The starting design is an 82-residue minibinder set against a DUF86 domain-containing protein from Nitrososphaerota.

Target sequence: MVTRTEYLKGMLGQALESCQNIGDLKDKPGDLAVMRQDLLRIRGILQVIVNKINPRDYPDADISGLVSRSRGFLDNYYFEREMDIMEPLYGDDPGRLRHLRFKILEALHDKGLSEKMRDVFSDL

Starting design: MMKKLVKKFLEVLRSAFKPGDKDEKNLVKFFKFFASIVKKAPRSYVESVVEDLADFIREKLPDQPEKADELEKLLKEILDAA

In silico complex, binder last:
Amino acid sequence: MVTRTEYLKGMLGQALESCQNIGDLKDKPGDLAVMRQDLLRIRGILQVIVNKINPRDYPDADISGLVSRSRGFLDNYYFEREMDIMEPLYGDDPGRLRHLRFKILEALHDKGLSEKMRDVFSDL
Amino acid sequence: MMKKLVKKFLEVLRSAFKPGDKDEKNLVKFFKFFASIVKKAPRSYVESVVEDLADFIREKLPDQPEKADELEKLLKEILDAA
């Protein structure tokens, strides 16, 4: 049986790994599918965090900050819909893939979500 | 005002293509995505979407620069009205 803490830390590790995978892409054919897969994994983990993770269970980590930033990313960005539009148009164009990748990374970094995920991961 | 701008954009866009054109359908979908997020999403994200949409419009209307210009102007007006 995985403890509540091990479960959350595992999810954050997987989300951070997906962020790394997106950042490491070289904007080559097939990378839109990779970005989509990693984005969906991140979004699924954030949805669990918002819906299931209680700050009271983790008094030594800033779970409230994690939840609020997770909710912000889920509510304010529409990358999955944007990818659906891109796929039939320019799924393999390096410039458009790079631009989409940078938009996703900016949304994760400039709003403090990825940093908060790392901080909470470290504190658990 | 927002409804009038959206309607005008679609009228101009559709006037630039033959009925049933795939590029028209894709551009309508892209524009409707932009319109659905323009009041909700962070301004910098919406501005990036507008830049991409404007670039795609020009790519698909290389022989109609005046219509591409009009469409881009309407995108900026919609963005400013949001």
């Amino acid at each position: 049986m995985v403890t509540r803490t091990e479960y959350l830390k595992g999810m954050l590790g997987q989300a951070l790994e997906s962020c790394q995978n997106i950042g490491d892409l070289k904007d080559k054919p097939g990378d839109l599918a990779v970005m989509r897969q990693d984005l969906l994994r991140i979004r699924g983990i954030l949805q669990v965090i918002v819906n299931k993770i209680n700050p009271r269970d983790y008094p030594d980590a800033d779970i409230s900050g994690l939840v609020s930033r997770s909710r912000g990313f889920l509510d304010n960005y529409y990358f999955e819909r944007e990818m659906d539009i891109m796929e039939p148009l320019y799924g393999d164009d390096p410039g458009r893939l790079r631009h989409l990748r940078f938009k996703i990374l900016e949304a994760l970094h400039d709003k403090g979500l990825s940093e908060k995920m790392r901080d909470v991961f470290s504190d658990l | 005002m927002m409804k009038k701008l959206v309607k005008k954009f679609l009228e101009v866009l559709r006037s630039a293509f033959k009925p049933g054109d795939k590029d028209e359908k894709n551009l309508v979908k892209f524009f409707k995505f932009f319109a659905s997020i323009v009041k909700k999403a962070p301004r910098s994200y919406v501005e990036s979407v507008v830049e991409d949409l404007a670039d795609f419009i020009r790519e698909k209307l290389p022989d109609q620069p005046e219509k591409a210009d009009e469409l881009e102007k309407l995108l900026k007006e919609i963005l400013d009205a949001a």

All structures and outcomes here come from computation, not from experiment.

The binder meets the target with its second and third helices and the loop between them. From helix 2, N26, F30, F33 and I37 cover a surface formed by the target's Y78, R81, E82, I85 and L89. From helix 3, Y45 rests against the target's Y77, Y78 and F79, while D52 and E59 pair with its K103 and R96. Each trial mutates the best design so far, called the reference, and is judged against it.

In trial 1, N26S+F33T+D52N is predicted to be very harmful to binding. F33 spans the target's Y78, R81, E82 and I85, whereas the small threonine reaches only Y78. S26 leaves target L89, and N52 exchanges links to target H99 and K103 for a hydrogen bond to E82. The whole binder shifts, and the loss cannot be assigned to any one mutation.

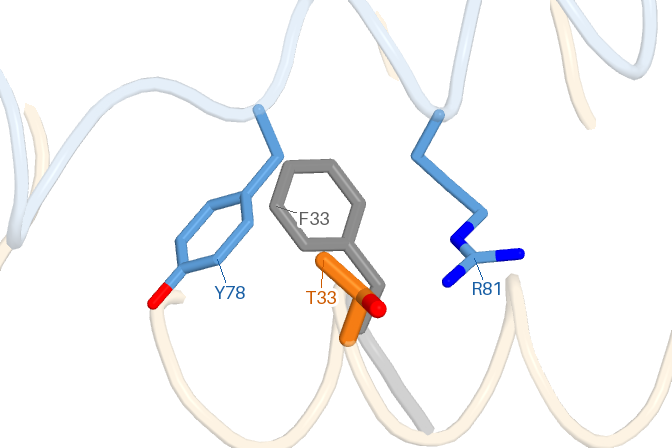
F33T beside target Y78 and R81, with the old binder laid onto the new pose, the old side chain gray, the new one orange and target residues blue. Only one of the repeated predictions is pictured each time, with dashes for its possible hydrogen bonds; only those that persist from model to model count as bonds in the text.

Trial 2 brings Y45L+S48Y+V49K, which badly hurts predicted binding. The variant has no reliable placement on the target, so its contacts cannot be read. Removing the ring of Y45 while enlarging two nearby side chains may spoil the fit of helix 3.

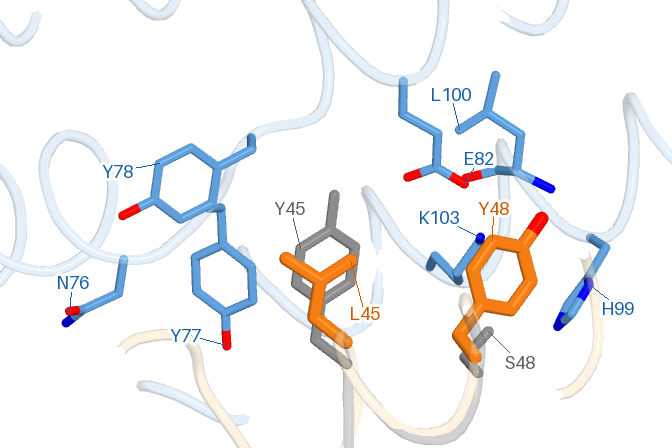
Y45L and S48Y, laid onto the earlier design's pose, with target Y77, Y78, E82, H99 and K103.

What Y45A+S48F+E59Q does in trial 3 is weaken modelled binding severely. Again the binder's position is uncertain. The mutations remove the tyrosine ring, the serine hydroxyl that bonds to target H99 and the charge that pairs with target R96, any of which could matter.

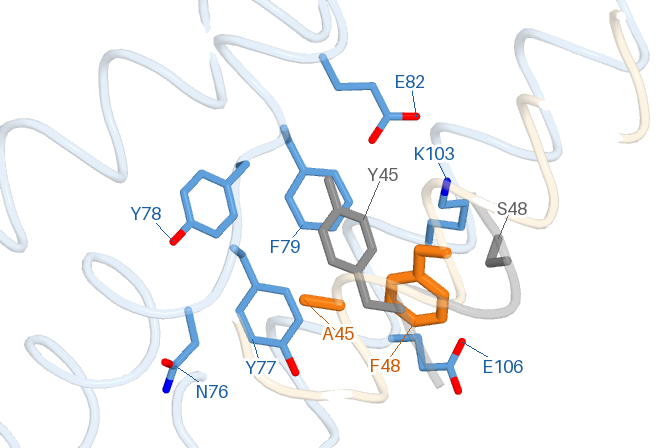
Y45A and S48F near target Y77, Y78, F79, E82 and K103.

With F30E+D55L+E59W, in trial 4, the binder is expected to bind far less readily. E30 still touches target I85, but offers a charge to a hydrophobic side chain. L55 lies against target R96, and W59 meets target Y90 in place of the salt bridge to R96. The new nonpolar contacts apparently cannot repay what is given up.

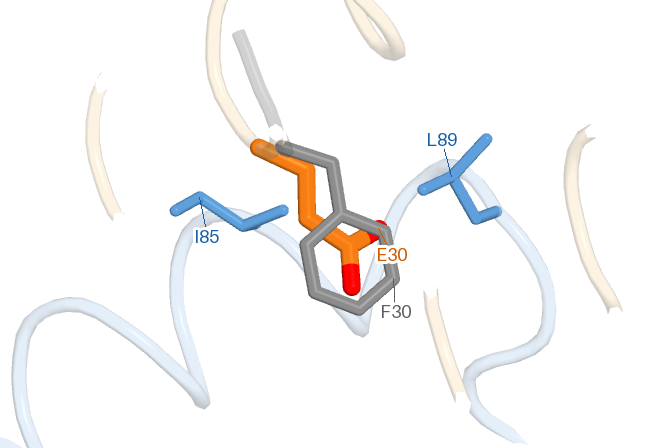
F30E with target I85 and L89.

Relative to the reference, F33K+S36Q+K60Y in trial 5 greatly weakens the computed association. Like threonine before it, lysine at 33 retains only target Y78. Q36 drops the hydrogen bond to target R81, while Y60 finds target L89. The two replacements of F33 suggest that a broad ring suits this spot, though neither is tested alone.

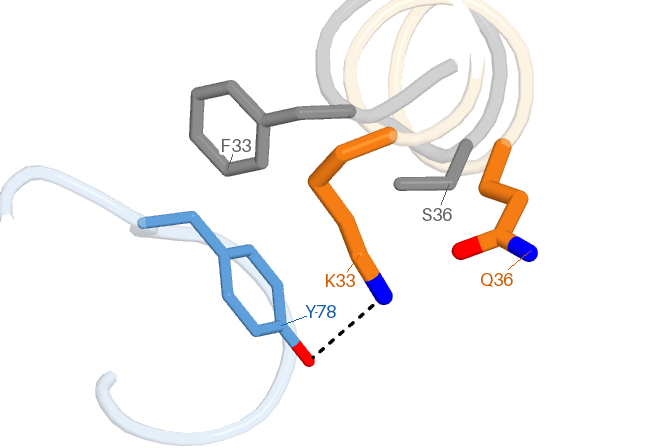
F33K and S36Q beside target Y78, with the old binder laid onto the new pose.

In trial 6, D52H is very harmful to predicted binding. The aspartate forms a hydrogen bond with target H99 and a salt bridge with K103, despite lying near the target's like-charged E82. Histidine still bonds to H99 and adds contact with target M86, but the salt bridge disappears. Both lost charge and added bulk may contribute.

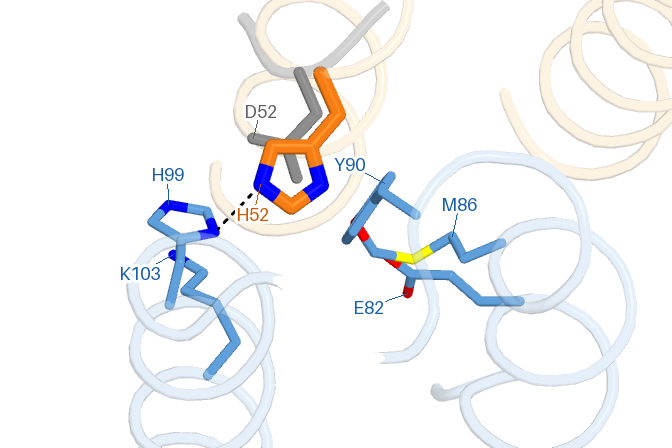
D52H among target E82, M86, Y90, H99 and K103.

Consider D52W, in trial 7. It also hurts modelled binding severely. Tryptophan lies against the target's M86, Y90 and R96, abandoning H99 and K103, and binder E59 loses its salt bridge to R96. A large ring seems a poor exchange for these polar interactions, even when it finds surface to cover.

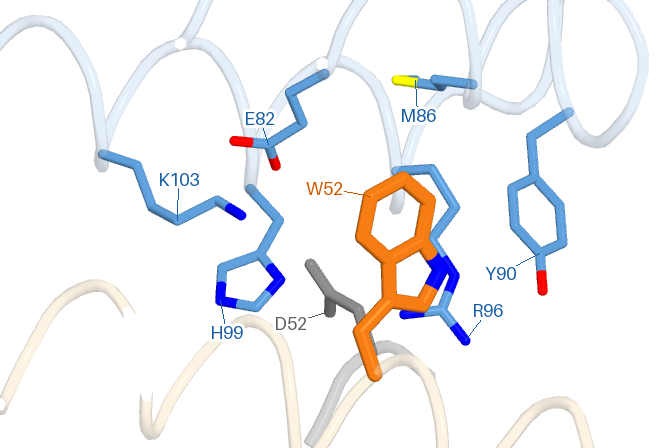
D52W among target M86, Y90, R96, H99 and K103.

The effect of N26V+F30I+Y45F in trial 8 is to weaken predicted binding sharply. F45 keeps its aromatic neighbors on the target but has no hydroxyl to bond with E82. V26 moves to target P88, I30 turns from target I85 to M86 and L89, and binder F56 loses target Y90. The missing hydroxyl is a plausible cause, but it is not isolated.

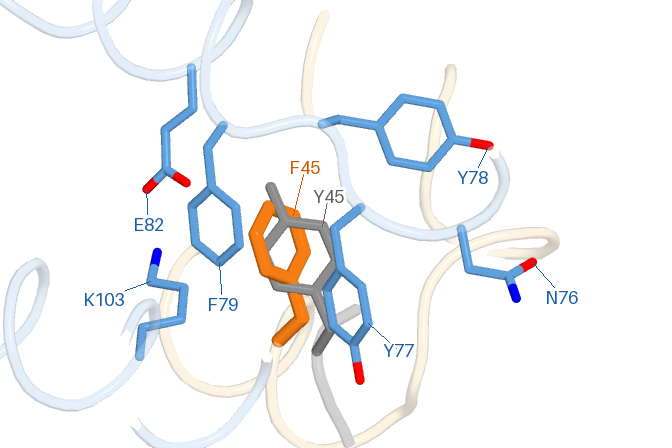
Y45F with target Y77, Y78, F79, E82 and K103.

Carrying D52N alone, in trial 9, the binder is expected to bind less readily. Asparagine is about the size of aspartate but neutral, and it keeps neither the salt bridge to target K103 nor the hydrogen bond to H99. The loss is milder than with histidine or tryptophan, which suggests that size matters here as well as charge.

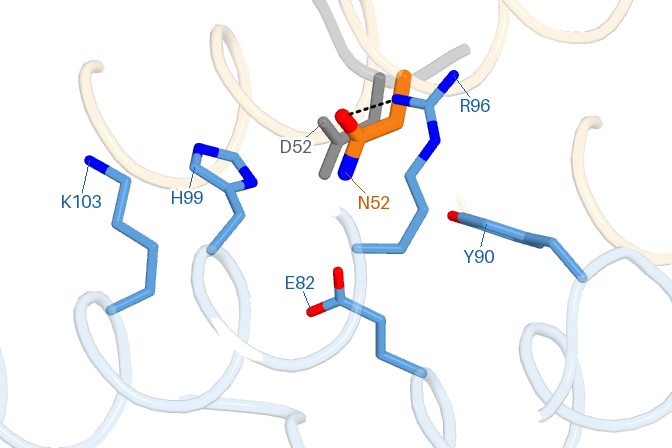
D52N with target E82, Y90, R96, H99 and K103.

Compared with the reference, V49M in trial 10 leaves the computed association about the same. Valine only grazes the target's E82 and K103, and methionine only grazes E82. Binder S36 loses its hydrogen bond to target R81 at no evident cost. The mutation is not kept.

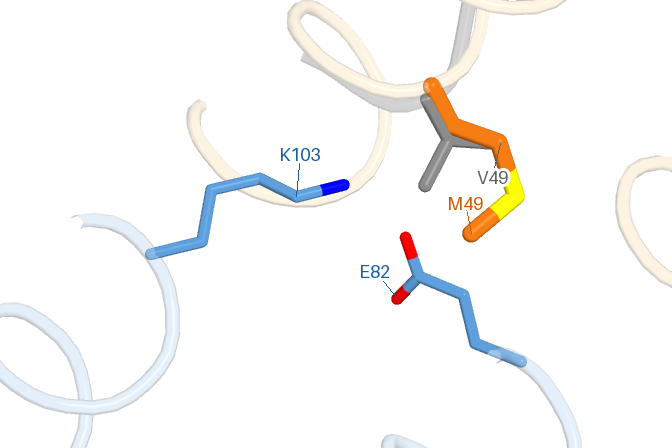
V49M near target E82 and K103.

For predicted binding, K40I in trial 11 is inconsequential. The loop lysine brushes the target's N76 and Y78, while isoleucine settles against Y78. A closer contact need not bring a benefit, and the starting design remains the reference.

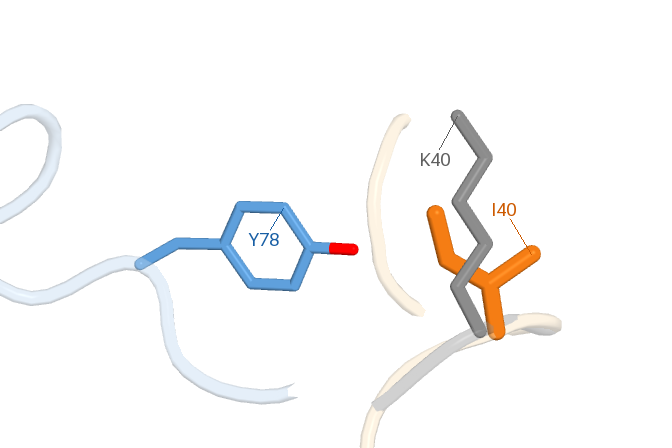
K40I beside target Y78.

Trial 12 takes up N26D+S44K+V49I, which helps modelled binding. On helix 3, S44 has no lasting partner, but the longer, positive lysine forms a salt bridge with target E106. I49 rests against target E82, which valine scarcely reaches, and D26 preserves the contact with target L89. The added charge pair and closer packing are likely contributors, although their shares cannot be separated. All three mutations pass into the new reference.

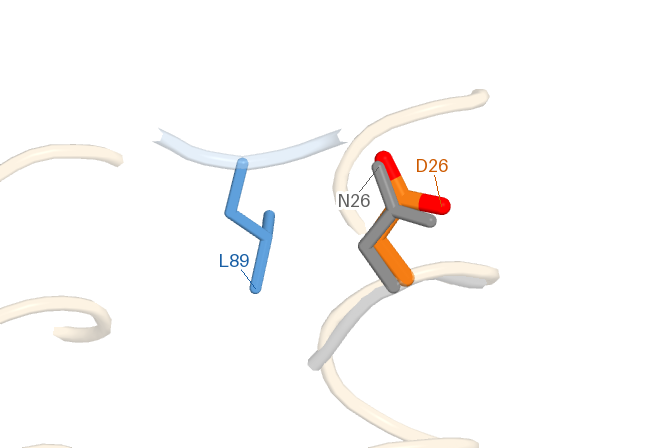
N26D beside target L89.

What D26W+F33Y+D55Y does in trial 13 is weaken predicted binding greatly. W26 makes only glancing contact with the target's I85 and L89. In this reference D55 has a salt bridge to target R96, which tyrosine forfeits. Y33 keeps the partners of phenylalanine and adds a hydrogen bond to the backbone of target Y78, but binder Y45 loses both its own bond to that backbone and its packing against Y78. The two binder tyrosines may be competing for one site.

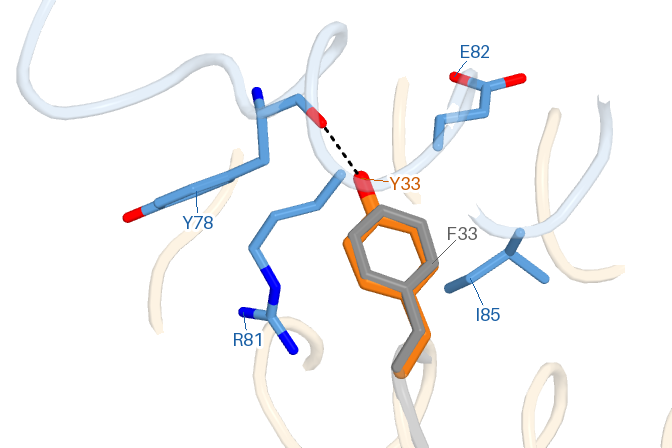
F33Y with target Y78, R81, E82 and I85.

Given D52N again in trial 14, now on the newer reference, the binder is expected to bind about as before. The links from position 52 to target H99 and K103 fade, as in trial 9, but binder S48 gains a hydrogen bond to K103 that may compensate. The cost of a mutation can therefore depend on the rest of the sequence. The reference keeps D52.

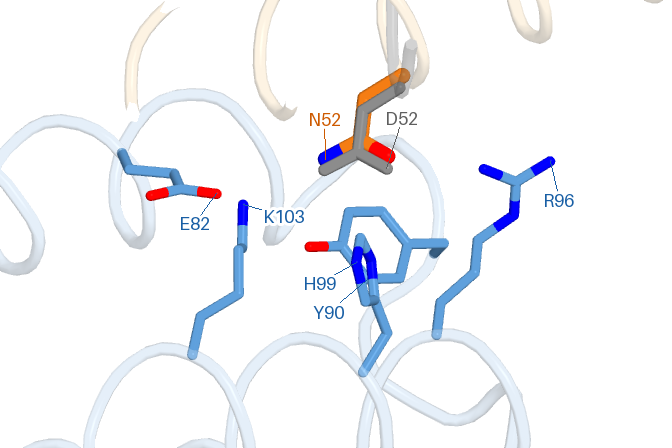
D52N in trial 14, with target E82, Y90, R96, H99 and K103.

Relative to the reference, Y45I in trial 15 greatly weakens the computed association. Isoleucine still touches the target's Y77 and F79, but loses the packing against Y78 and the hydrogen bonds to its backbone and to E82. Binder I49 also parts from E82, and new bonds from binder S48 to target H99 and K103 do not rescue the design. This single mutation isolates the value of Y45, probably because tyrosine combines a ring with a hydroxyl.

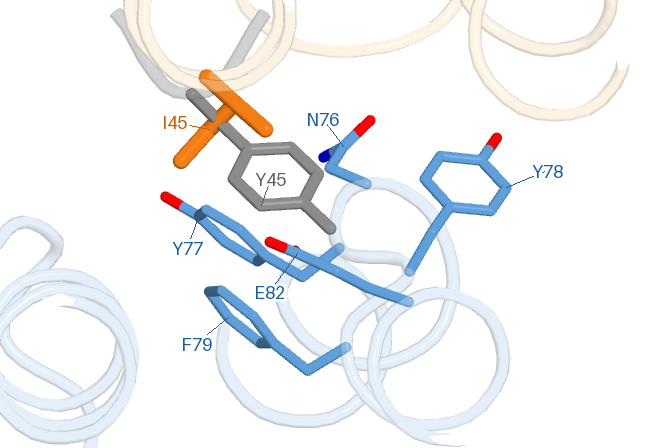
Y45I with target N76, Y77, Y78, F79 and E82.

In trial 16, K40L is of little consequence for predicted binding. Leucine, like lysine, only skims the target's N76 and Y78. Taken with K40I, this suggests a tolerant position at the rim of the interface, and K40 stays.

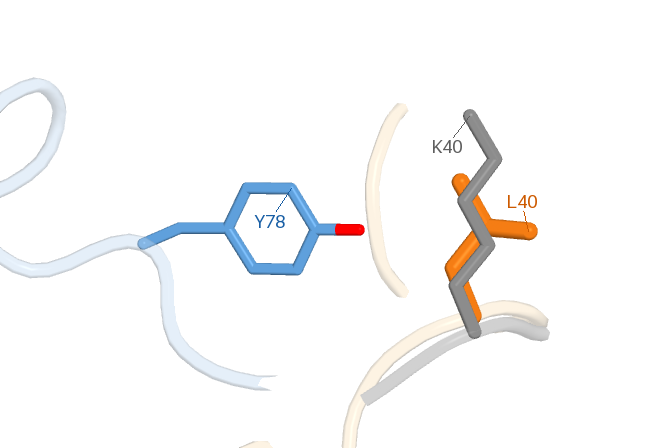
K40L beside target Y78.

Now take P42D, in trial 17. It helps modelled binding. The loop proline simply leans on the target's N76 and Y77. Aspartate keeps Y77, forms a salt bridge with target K111 and makes a backbone-to-backbone hydrogen bond with N76, plausibly because it has the amide hydrogen that proline lacks. Nearby, binder K40 settles onto target Y78, K44 pairs with target D110, and S48 bonds to target K103. P42D joins the reference.

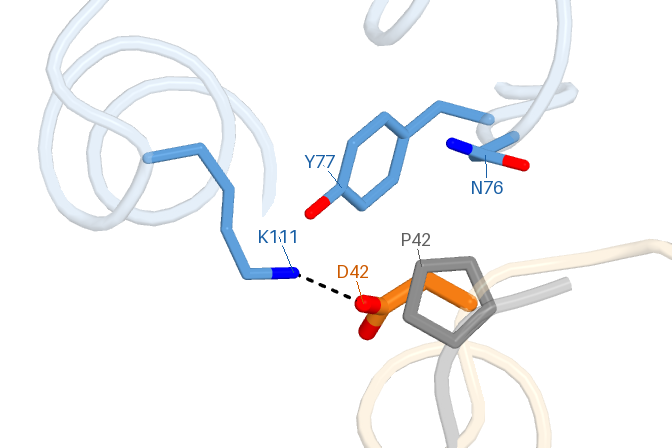
P42D with target N76, Y77 and K111.

The effect of F30I in trial 18 is to leave predicted binding much as it is. Phenylalanine covers the target's I85 and L89, isoleucine covers M86 and L89, and binder K29 loses touch with I85. One hydrophobic arrangement appears to replace another, so F30 stays. This hints that the loss in trial 8 owes more to the other mutations, though the reference differs.

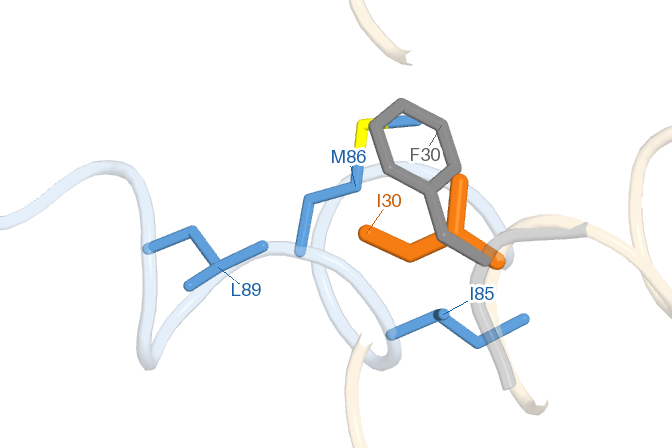
F30I with target I85, M86 and L89.

The best design is the one from trial 17. It carries N26D+P42D+S44K+V49I, has a confidently modelled interface and is predicted to bind far better than the starting design.

Final design: MMKKLVKKFLEVLRSAFKPGDKDEKDLVKFFKFFASIVKKADRKYVESIVEDLADFIREKLPDQPEKADELEKLLKEILDAA

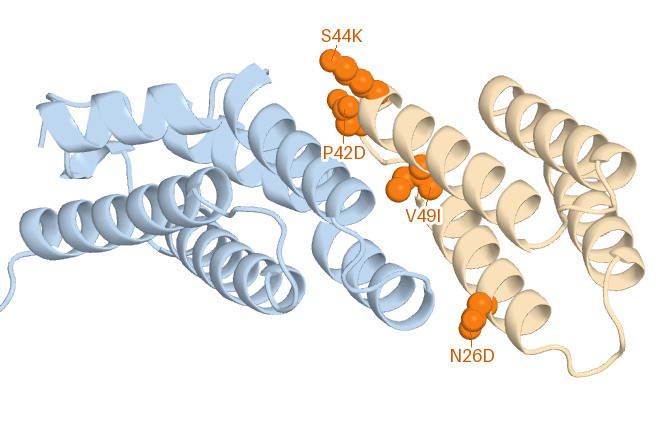
The final complex, with the target pale blue, the binder pale orange and the side chains that differ from the start as orange spheres.

Against this target, the predictions favor an aromatic center bordered by matched charges. The clearest preference is for tyrosine at binder position 45, lying against the target's Y77, Y78 and F79 and hydrogen bonding to E82 and the Y78 backbone. Phenylalanine appears to suit position 33, although that evidence comes only from combined mutations. Hydrophobic side chains at 30 and 56 cover the target's I85, L89 and Y90, with either phenylalanine or isoleucine serving at 30.

Around that center, the predictions favor aspartate at binder position 42, facing target K111, and lysine at 44, facing target E106 and D110, the lysine being tested only together with D26 and I49. Position 52 is best kept small and polar, with aspartate the safer partner for target H99 and K103, while position 40 accepts lysine, isoleucine or leucine. The changes to avoid are replacing Y45, putting a bulky ring at 52, and combinations that remove F33 or the acidic side chains facing target R96.